The target was the ketimine reductase mu-crystallin-like protein from Eremoneura.

Target sequence: MASPVFITNDQVKSVLTWPLVHESIEEAFKSVVVRKDKSLKDQDQPNAQQKAKVRTSTPNNGASLATMPGYIGNHKVTLESGDRKTFQTLACKLVTRSPNNIHLKPPIPRILANILLFDEQTGQLECVMDGTLITAWRTASASVVATKYLYFGRKNVNPSDGVTLALIGCGVQGESHALGMCTEFKVNEIRLLNRTASKAVELSAQLDTARKTFVNPNPIVTVCPTIGECFSDADIVVTSTQTEEPLVHLEMLKKDVHINGEYRDLDSIQILIKNFLSAVGASVNSYSELGQDIYDVAPVYIEYWAGAKADLADLKTNIVCEVGEVILGSGKCPENGISVFHSMGMAVEDAAVVQAVYQNLKKK

Starting minibinder sequence: NDELIRRMDAFLDELLYETMKQGRIDDEGAEEMRRKFKAMVEKYKDSPRDELINAFQAFLDEFVYQYQN

Predicted structure:
Amino acid sequence: MASPVFITNDQVKSVLTWPLVHESIEEAFKSVVVRKDKSLKDQDQPNAQQKAKVRTSTPNNGASLATMPGYIGNHKVTLESGDRKTFQTLACKLVTRSPNNIHLKPPIPRILANILLFDEQTGQLECVMDGTLITAWRTASASVVATKYLYFGRKNVNPSDGVTLALIGCGVQGESHALGMCTEFKVNEIRLLNRTASKAVELSAQLDTARKTFVNPNPIVTVCPTIGECFSDADIVVTSTQTEEPLVHLEMLKKDVHINGEYRDLDSIQILIKNFLSAVGASVNSYSELGQDIYDVAPVYIEYWAGAKADLADLKTNIVCEVGEVILGSGKCPENGISVFHSMGMAVEDAAVVQAVYQNLKKK
Amino acid sequence: NDELIRRMDAFLDELLYETMKQGRIDDEGAEEMRRKFKAMVEKYKDSPRDELINAFQAFLDEFVYQYQN
Repeated sequence: MASPVFITNDQVKSVLTWPLVHESIEEAFKSVVVRKDKSLKDQDQPNAQQKAKVRTSTPNNGASLATMPGYIGNHKVTLESGDRKTFQTLACKLVTRSPNNIHLKPPIPRILANILLFDEQTGQLECVMDGTLITAWRTASASVVATKYLYFGRKNVNPSDGVTLALIGCGVQGESHALGMCTEFKVNEIRLLNRTASKAVELSAQLDTARKTFVNPNPIVTVCPTIGECFSDADIVVTSTQTEEPLVHLEMLKKDVHINGEYRDLDSIQILIKNFLSAVGASVNSYSELGQDIYDVAPVYIEYWAGAKADLADLKTNIVCEVGEVILGSGKCPENGISVFHSMGMAVEDAAVVQAVYQNLKKK
Repeated sequence: NDELIRRMDAFLDELLYETMKQGRIDDEGAEEMRRKFKAMVEKYKDSPRDELINAFQAFLDEFVYQYQN
């Protein structure tokens, strides 16, 4: 019996592309939709199985370990050759969050991940793959795919006009979102806001070095002084901050806008706070960067129902459907107005990407 | 409100202890947070329960902002 292989970050980078990740995420979104594809036999239907993320905290140092097991039956993977193959994908992401990592010398990322890929037939471990870059890119790709179907799916939106993209939060998630959006869509202007202004300036410089890969290689990049100026006339909004108070309110937004609101993993201190506020009956405790005024008017789209019910239980929201339903045609994108993608991440996204990476590495 | 305030006080002690154990706040910072808590309580102790909870939530948001990054 062969030993499992370790696949390093450099090996992942050698095959990881935005088209590969976006295609994988579209397959993941479709796989969680309950309805059947009438053109396929029952045994050929794509299907997903996953559990809610399980987190074990390490209270002495404010860290945690989360497990994200996922299964995709009849998983369609497009190889670099163009061949489209079907797999039974069984994977588990192990992700740590260690807030103090940025204080190390040299600093390392707060979020680190490894993904286990199994042979579905035998349960044998095929590989352990570095999952840190995959985690960052698949999270951004969820927003890109959501935007593709929820904003660019609107009848009155012409992609050739280009868009203004507003980003609040210029860390790893902000960088990944900017790159993912700009390599997929025509972006005329990128507006950046970060609490620590130097982070927005750093991201601006990184975008300048990457712009040859963009649909529009010459976007205007603006580091904004205020949230209002950042979101004014923006077509697409991405929020990826650590704040737990709402930052985005209806008055800041134009009438027709798509918002990608990132669900943020909580550290041990934030969990203590959440538990206390819940225990004293603080039912309006929000872990969203979006104000209730937005949720009062905007349709909300989600990755999968079970996770969204847990995340949004304490908010008054109008959850419409899963993004996968819009992709498959059973759900509808909005015609106009504000729309929200509630991004939470799911194990099936990690499973989809790890299989695609693994299969393309094996061909090399 | 007196029971709620006692629970908030006890929670703040737990929160500061855990944050100090993680090295994210020192004695001076902890003393500053206790002073801010006392000021918040004095301002809101006779307010409706929901207003007191909202004030404590705002206090906790400031704490997270200053000592979790």

All structures and binding effects described here came from computed models of the complex, and none was measured.

The first candidate carried F11Y in helix 1 of the binder, and its predicted binding was reduced. The mutation added a hydroxyl to an aromatic ring, but neither design could be placed reliably on the target, so contacts could not explain the loss. The starting design remained the template, meaning the best design so far and the one on which the next candidate was built.

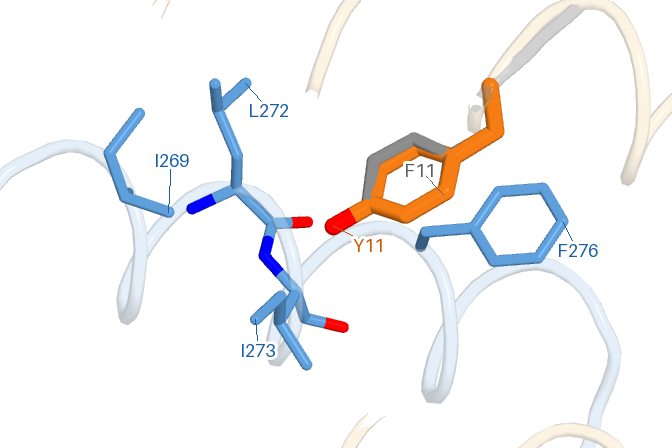
F11Y with the old binder laid onto the new pose, showing the old side chain in gray, the new one in orange and target I269, L272, I273 and F276 in blue. In every panel, a dashed line is a polar contact in that particular model; only those that persist from model to model count as bonds in the text.

Q57T, in helix 3, was predicted to be tolerated, with no gain. The template had no dependable pose for comparison, and the shorter threonine only grazed target L277. The mutation was not kept.

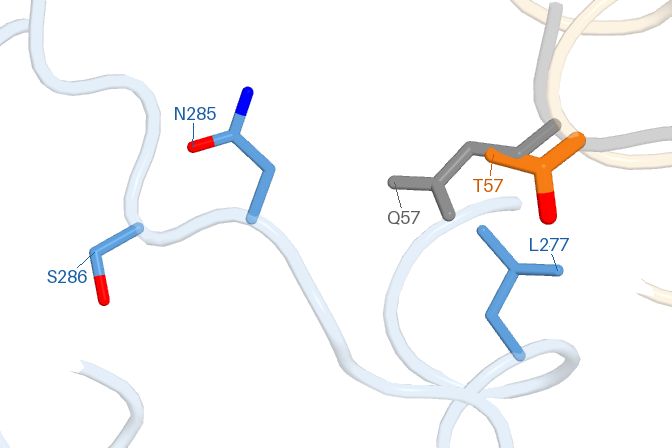
Q57T with target L277, N285 and S286.

With D61N, also in helix 3, predicted binding improved. Where the template's placement had been uncertain, the candidate put N61 in light contact with target E244 and E245. Asparagine is about the size of aspartate but uncharged, so the mutation may have relieved repulsion from these two glutamates. This candidate became the template.

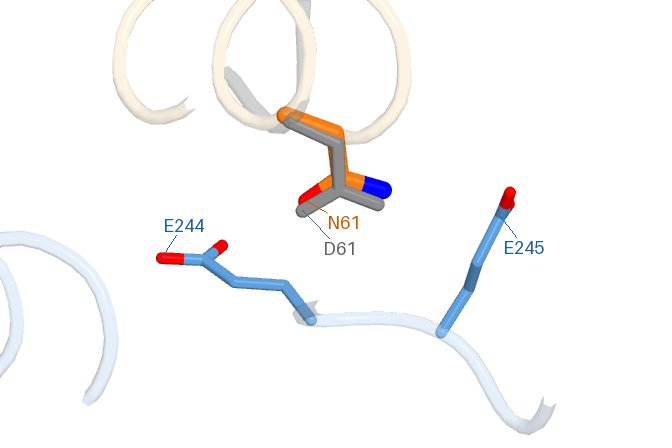
D61N with target E244 and E245.

F11Y was tried again on the D61N template and was predicted to be severely damaging. Binder F11 had rested against a hydrophobic patch formed by target L272, I273 and F276, whereas the tyrosine candidate had no reliable placement. Burying a hydroxyl among side chains that offer it no hydrogen bond was a plausible cause. F11 stayed.

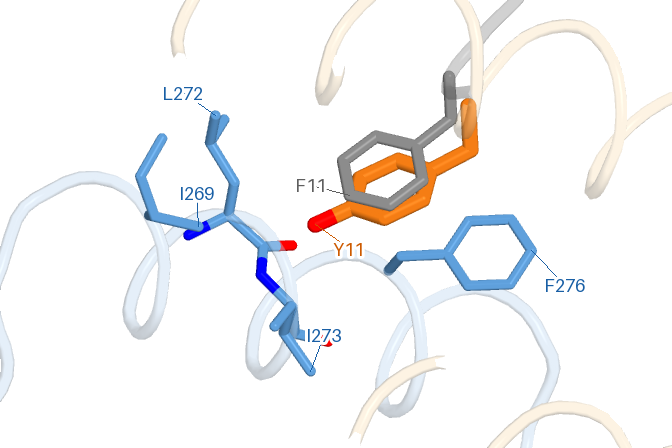
F11Y on the D61N template, with target I269, L272, I273 and F276.

The pair R24A/I53E left predicted binding essentially unchanged. In a binder loop, R24 gave up its salt bridge to target D267, and the alanine only brushed target N100 and H103. In helix 3, I53 had lain against target V280 and A282, of which the glutamate kept only A282. Elsewhere, binder K21 and Q57 gained hydrogen bonds to the backbone of target P59 and S283, respectively, while binder L60 lost its contact with target L277. Gains and losses may have balanced, and neither mutation was carried forward.

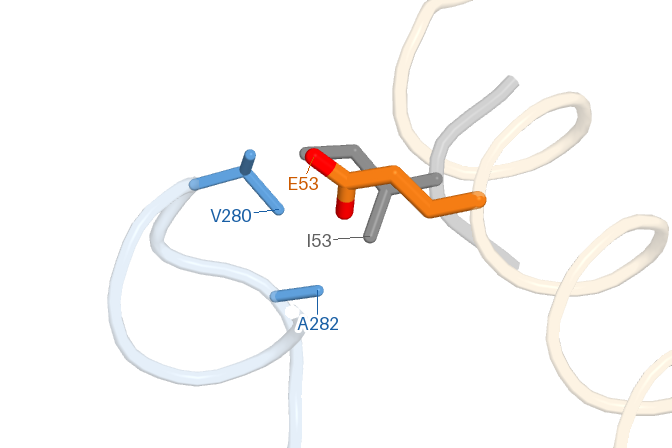
I53E with target V280 and A282.

Q22M/R24N was computed to be unfavorable. In the template, Q22 of helix 1 sat against target N61, G62 and I269 and formed hydrogen bonds with target S268 and, through the backbone, N100, while binder R24 paired with target D267. The candidate could not be positioned with confidence. Methionine lacks glutamine's amide and asparagine lacks arginine's charge, so lost polar contacts were a likely cause, although the two effects could not be separated. Both mutations were dropped.

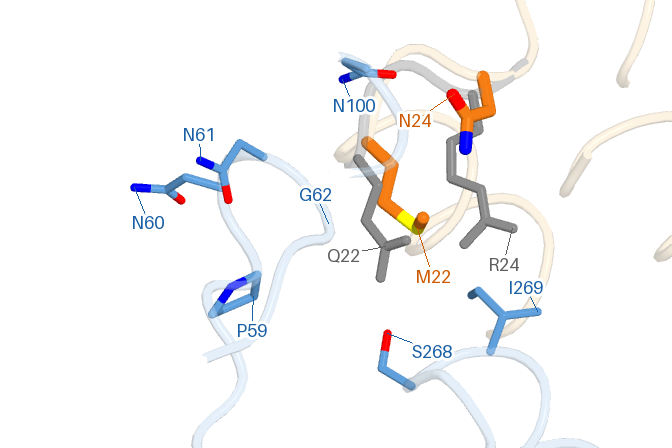
Q22M/R24N with target P59, N60, N61, G62, N100, S268 and I269.

At the binder's C-terminus, N69F was predicted to be neutral. The asparagine had scarcely reached target R110, while the phenylalanine lay against target Q242 and Q270. The added packing brought no clear benefit, and the template still carried only D61N.

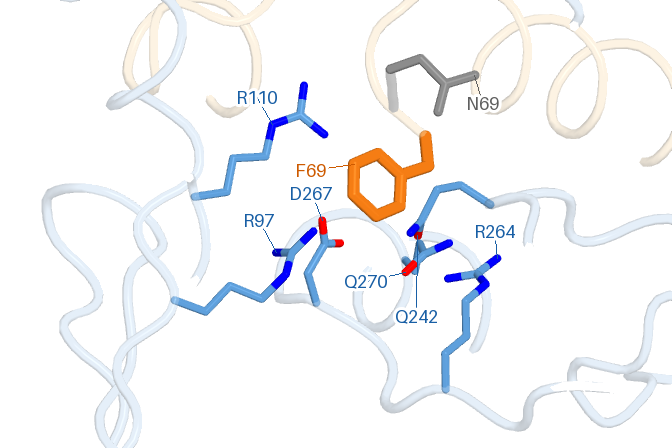
N69F with the old binder laid onto the new pose, alongside target R97, R110, Q242, R264, D267 and Q270.

Predicted binding stayed about level with Q57K. Like the glutamine, the lysine leaned on target L277, and it added a salt bridge to target E245 and hydrogen bonds to the backbone and side chain of target S283. Binder Y65 also gained hydrogen bonds to target T196. However, binder I53 and L60 lost their respective contacts with target V280 and L277, which may have offset the new polar interactions. Q57 was retained.

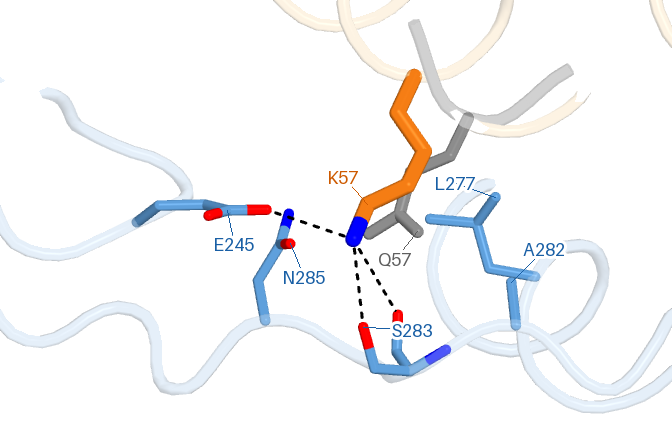
Q57K with target E245, L277, A282, S283 and N285.

Y65R/Q68V, near the end of helix 3, was predicted to be highly advantageous. Binder Q68 had made no consistent contact, but the valine settled against target D267 and I269. Binder Y65 had rested on target R195, and its replacement put a positive charge near that arginine, which would ordinarily be a liability. Binder I53 also lost contact with target V280. The valine's new packing offered one explanation for the gain, but neither mutation was tested alone, so the credit belonged to the pair. Both joined D61N in the template.

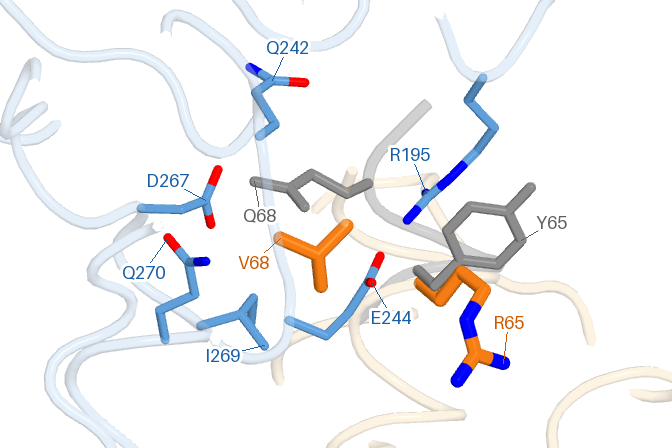
Y65R/Q68V with target R195, Q242, E244, D267, I269 and Q270.

K21R, in helix 1, made no appreciable difference to predicted binding. The lysine had only skimmed P59 and N60 in a target loop. The arginine lay against that proline and formed hydrogen bonds to its backbone and to target N60. Such bonds compete with water, which may be why they added little. The template kept K21.

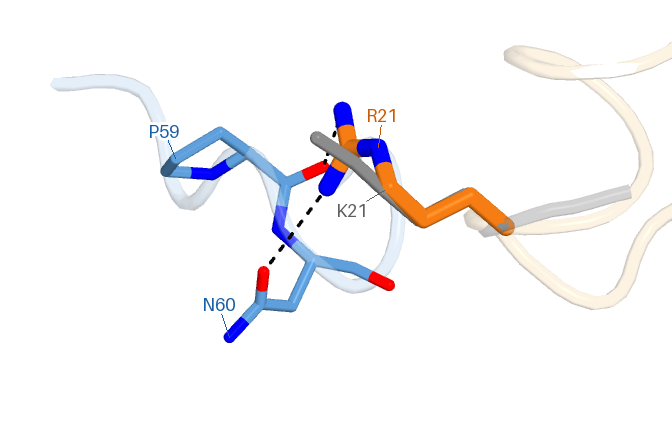
K21R with target P59 and N60.

N69F returned on the D61N/Y65R/Q68V template and was computed to be favorable. Here binder N69 had contacted target Q242 and formed a hydrogen bond to its backbone. The phenylalanine gave up that bond but spread across target Q242, T243 and E244, while binder V64 lost its contact with E244. The ring had met target Q242 and Q270 in the earlier N69F candidate, so the mutations at binder positions 65 and 68 may have helped it find a better seat along the target loop. N69F was added to the template.

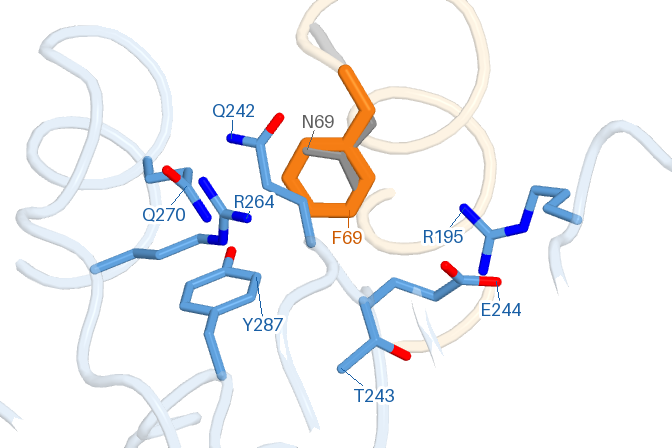
N69F with target R195, Q242, T243, E244, R264, Q270 and Y287.

The candidate with E14Y in helix 1 was predicted to bind about as well as the template. The glutamate had made only glancing contact with target L272, and the tyrosine packed against it more fully. Extra coverage of this leucine apparently offered little, and the mutation was not adopted.

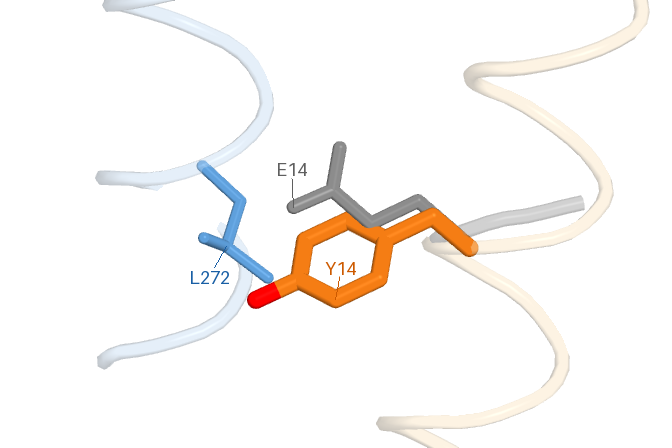
E14Y with target L272.

Predicted binding fell sharply with the charge reversal R65E. In the current template, R65 lay against target R195 and E244 and formed a salt bridge with E244. The glutamate stayed against R195 and formed a salt bridge there instead, but both it and binder F69 lost contact with target E244. This suggested that engaging E244 mattered more than complementing R195, and that negative charge was poorly suited to the vicinity of this acidic loop. R65 was kept.

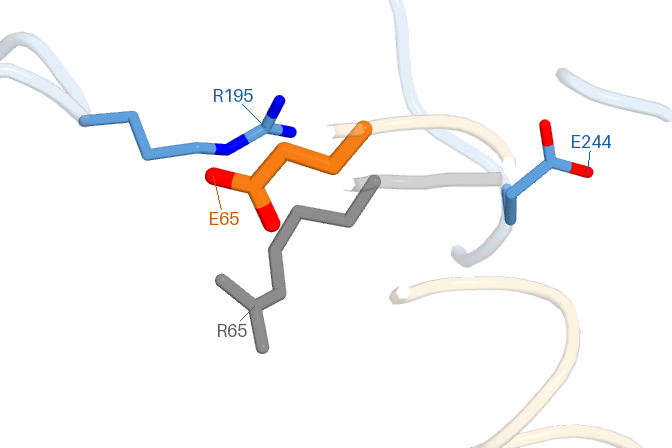
R65E with target R195 and E244.

N61Y was predicted to be damaging. Binder N61 by now sat against target E244 and made a hydrogen bond to target N285. The tyrosine covered target E244, E245 and L277 but lacked that bond. Its neighbors changed too: binder V64 regained contact with target E244, while binder R65 lost its packing on that residue and binder F69 lost target T243. The bulky ring may have disturbed a fit that the small amide allowed. The template was unchanged.

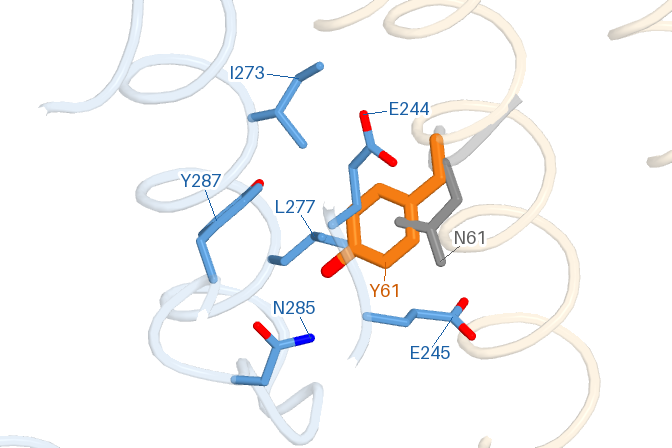
N61Y with target E244, E245, I273, L277, N285 and Y287.

Adding a hydroxyl to the terminal ring, through F69Y, reduced predicted binding. The tyrosine still lay against target Q242 and T243, and it gained hydrogen bonds to the T243 backbone and to target Q270. It lost the phenylalanine's contact with target E244, however, and binder R65 no longer rested on target R195. The new bonds may have held the ring in a less useful position. F69 remained.

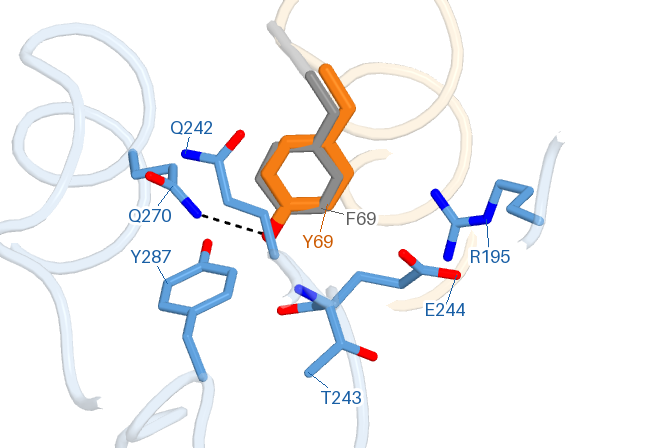
F69Y with target R195, Q242, T243, E244, Q270 and Y287.

R7M/F11W, in helix 1, was computed to be unfavorable. Binder R7 had leaned on target F276, whereas the methionine only brushed target V280. The tryptophan kept F11's contact with target F276 but exchanged L272 and I273 for A279 and V280, farther along the target helix. Binder I53 also lost target A282. The larger ring may not have fitted the phenylalanine's site, though either mutation could have caused the loss. Neither was kept.

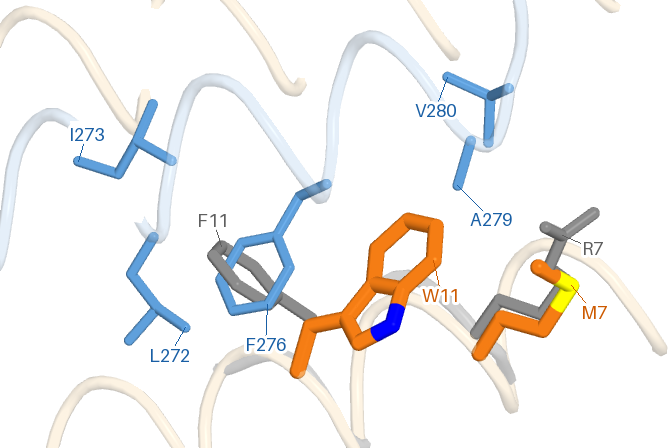
R7M/F11W with target L272, I273, F276, A279 and V280.

The best design overall carried D61N/Y65R/Q68V/N69F. Its interface was modelled with confidence, and its predicted binding was greatly improved over the start.

Final sequence: NDELIRRMDAFLDELLYETMKQGRIDDEGAEEMRRKFKAMVEKYKDSPRDELINAFQAFLNEFVRQYVF

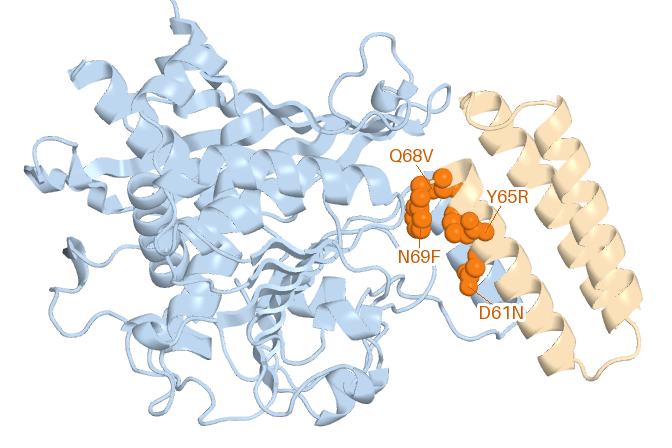
The whole final complex, with the target in pale blue, the binder in pale orange and the side chains of D61N/Y65R/Q68V/N69F as orange spheres.

The predictions favored a binder that covered the target's hydrophobic helix with nonpolar side chains. Binder F11 lay on target L272, I273 and F276, supported along that helix by binder L4, R7, M8, L15, F56 and L60. Beside this core, binder Q22 supplied hydrogen bonds and R24 a salt bridge to target D267, although losing that bridge was tolerated in R24A/I53E. The predicted gains all came from the binder's C-terminal region: a small neutral amide at 61 near target E244 and N285, arginine at 65 together with valine at 68, reaching target E244 and I269 respectively, and phenylalanine at 69 along target Q242 to E244.

The predictions argued against acidic residues at binder positions 61 and 65, tyrosine at 11, 61 or 69, and the pairs Q22M/R24N and R7M/F11W. Extra contacts from binder positions 14, 21 and 57 brought no computed benefit. The favored combination was an intact hydrophobic core with neutral or positive side chains fitted closely around target E244.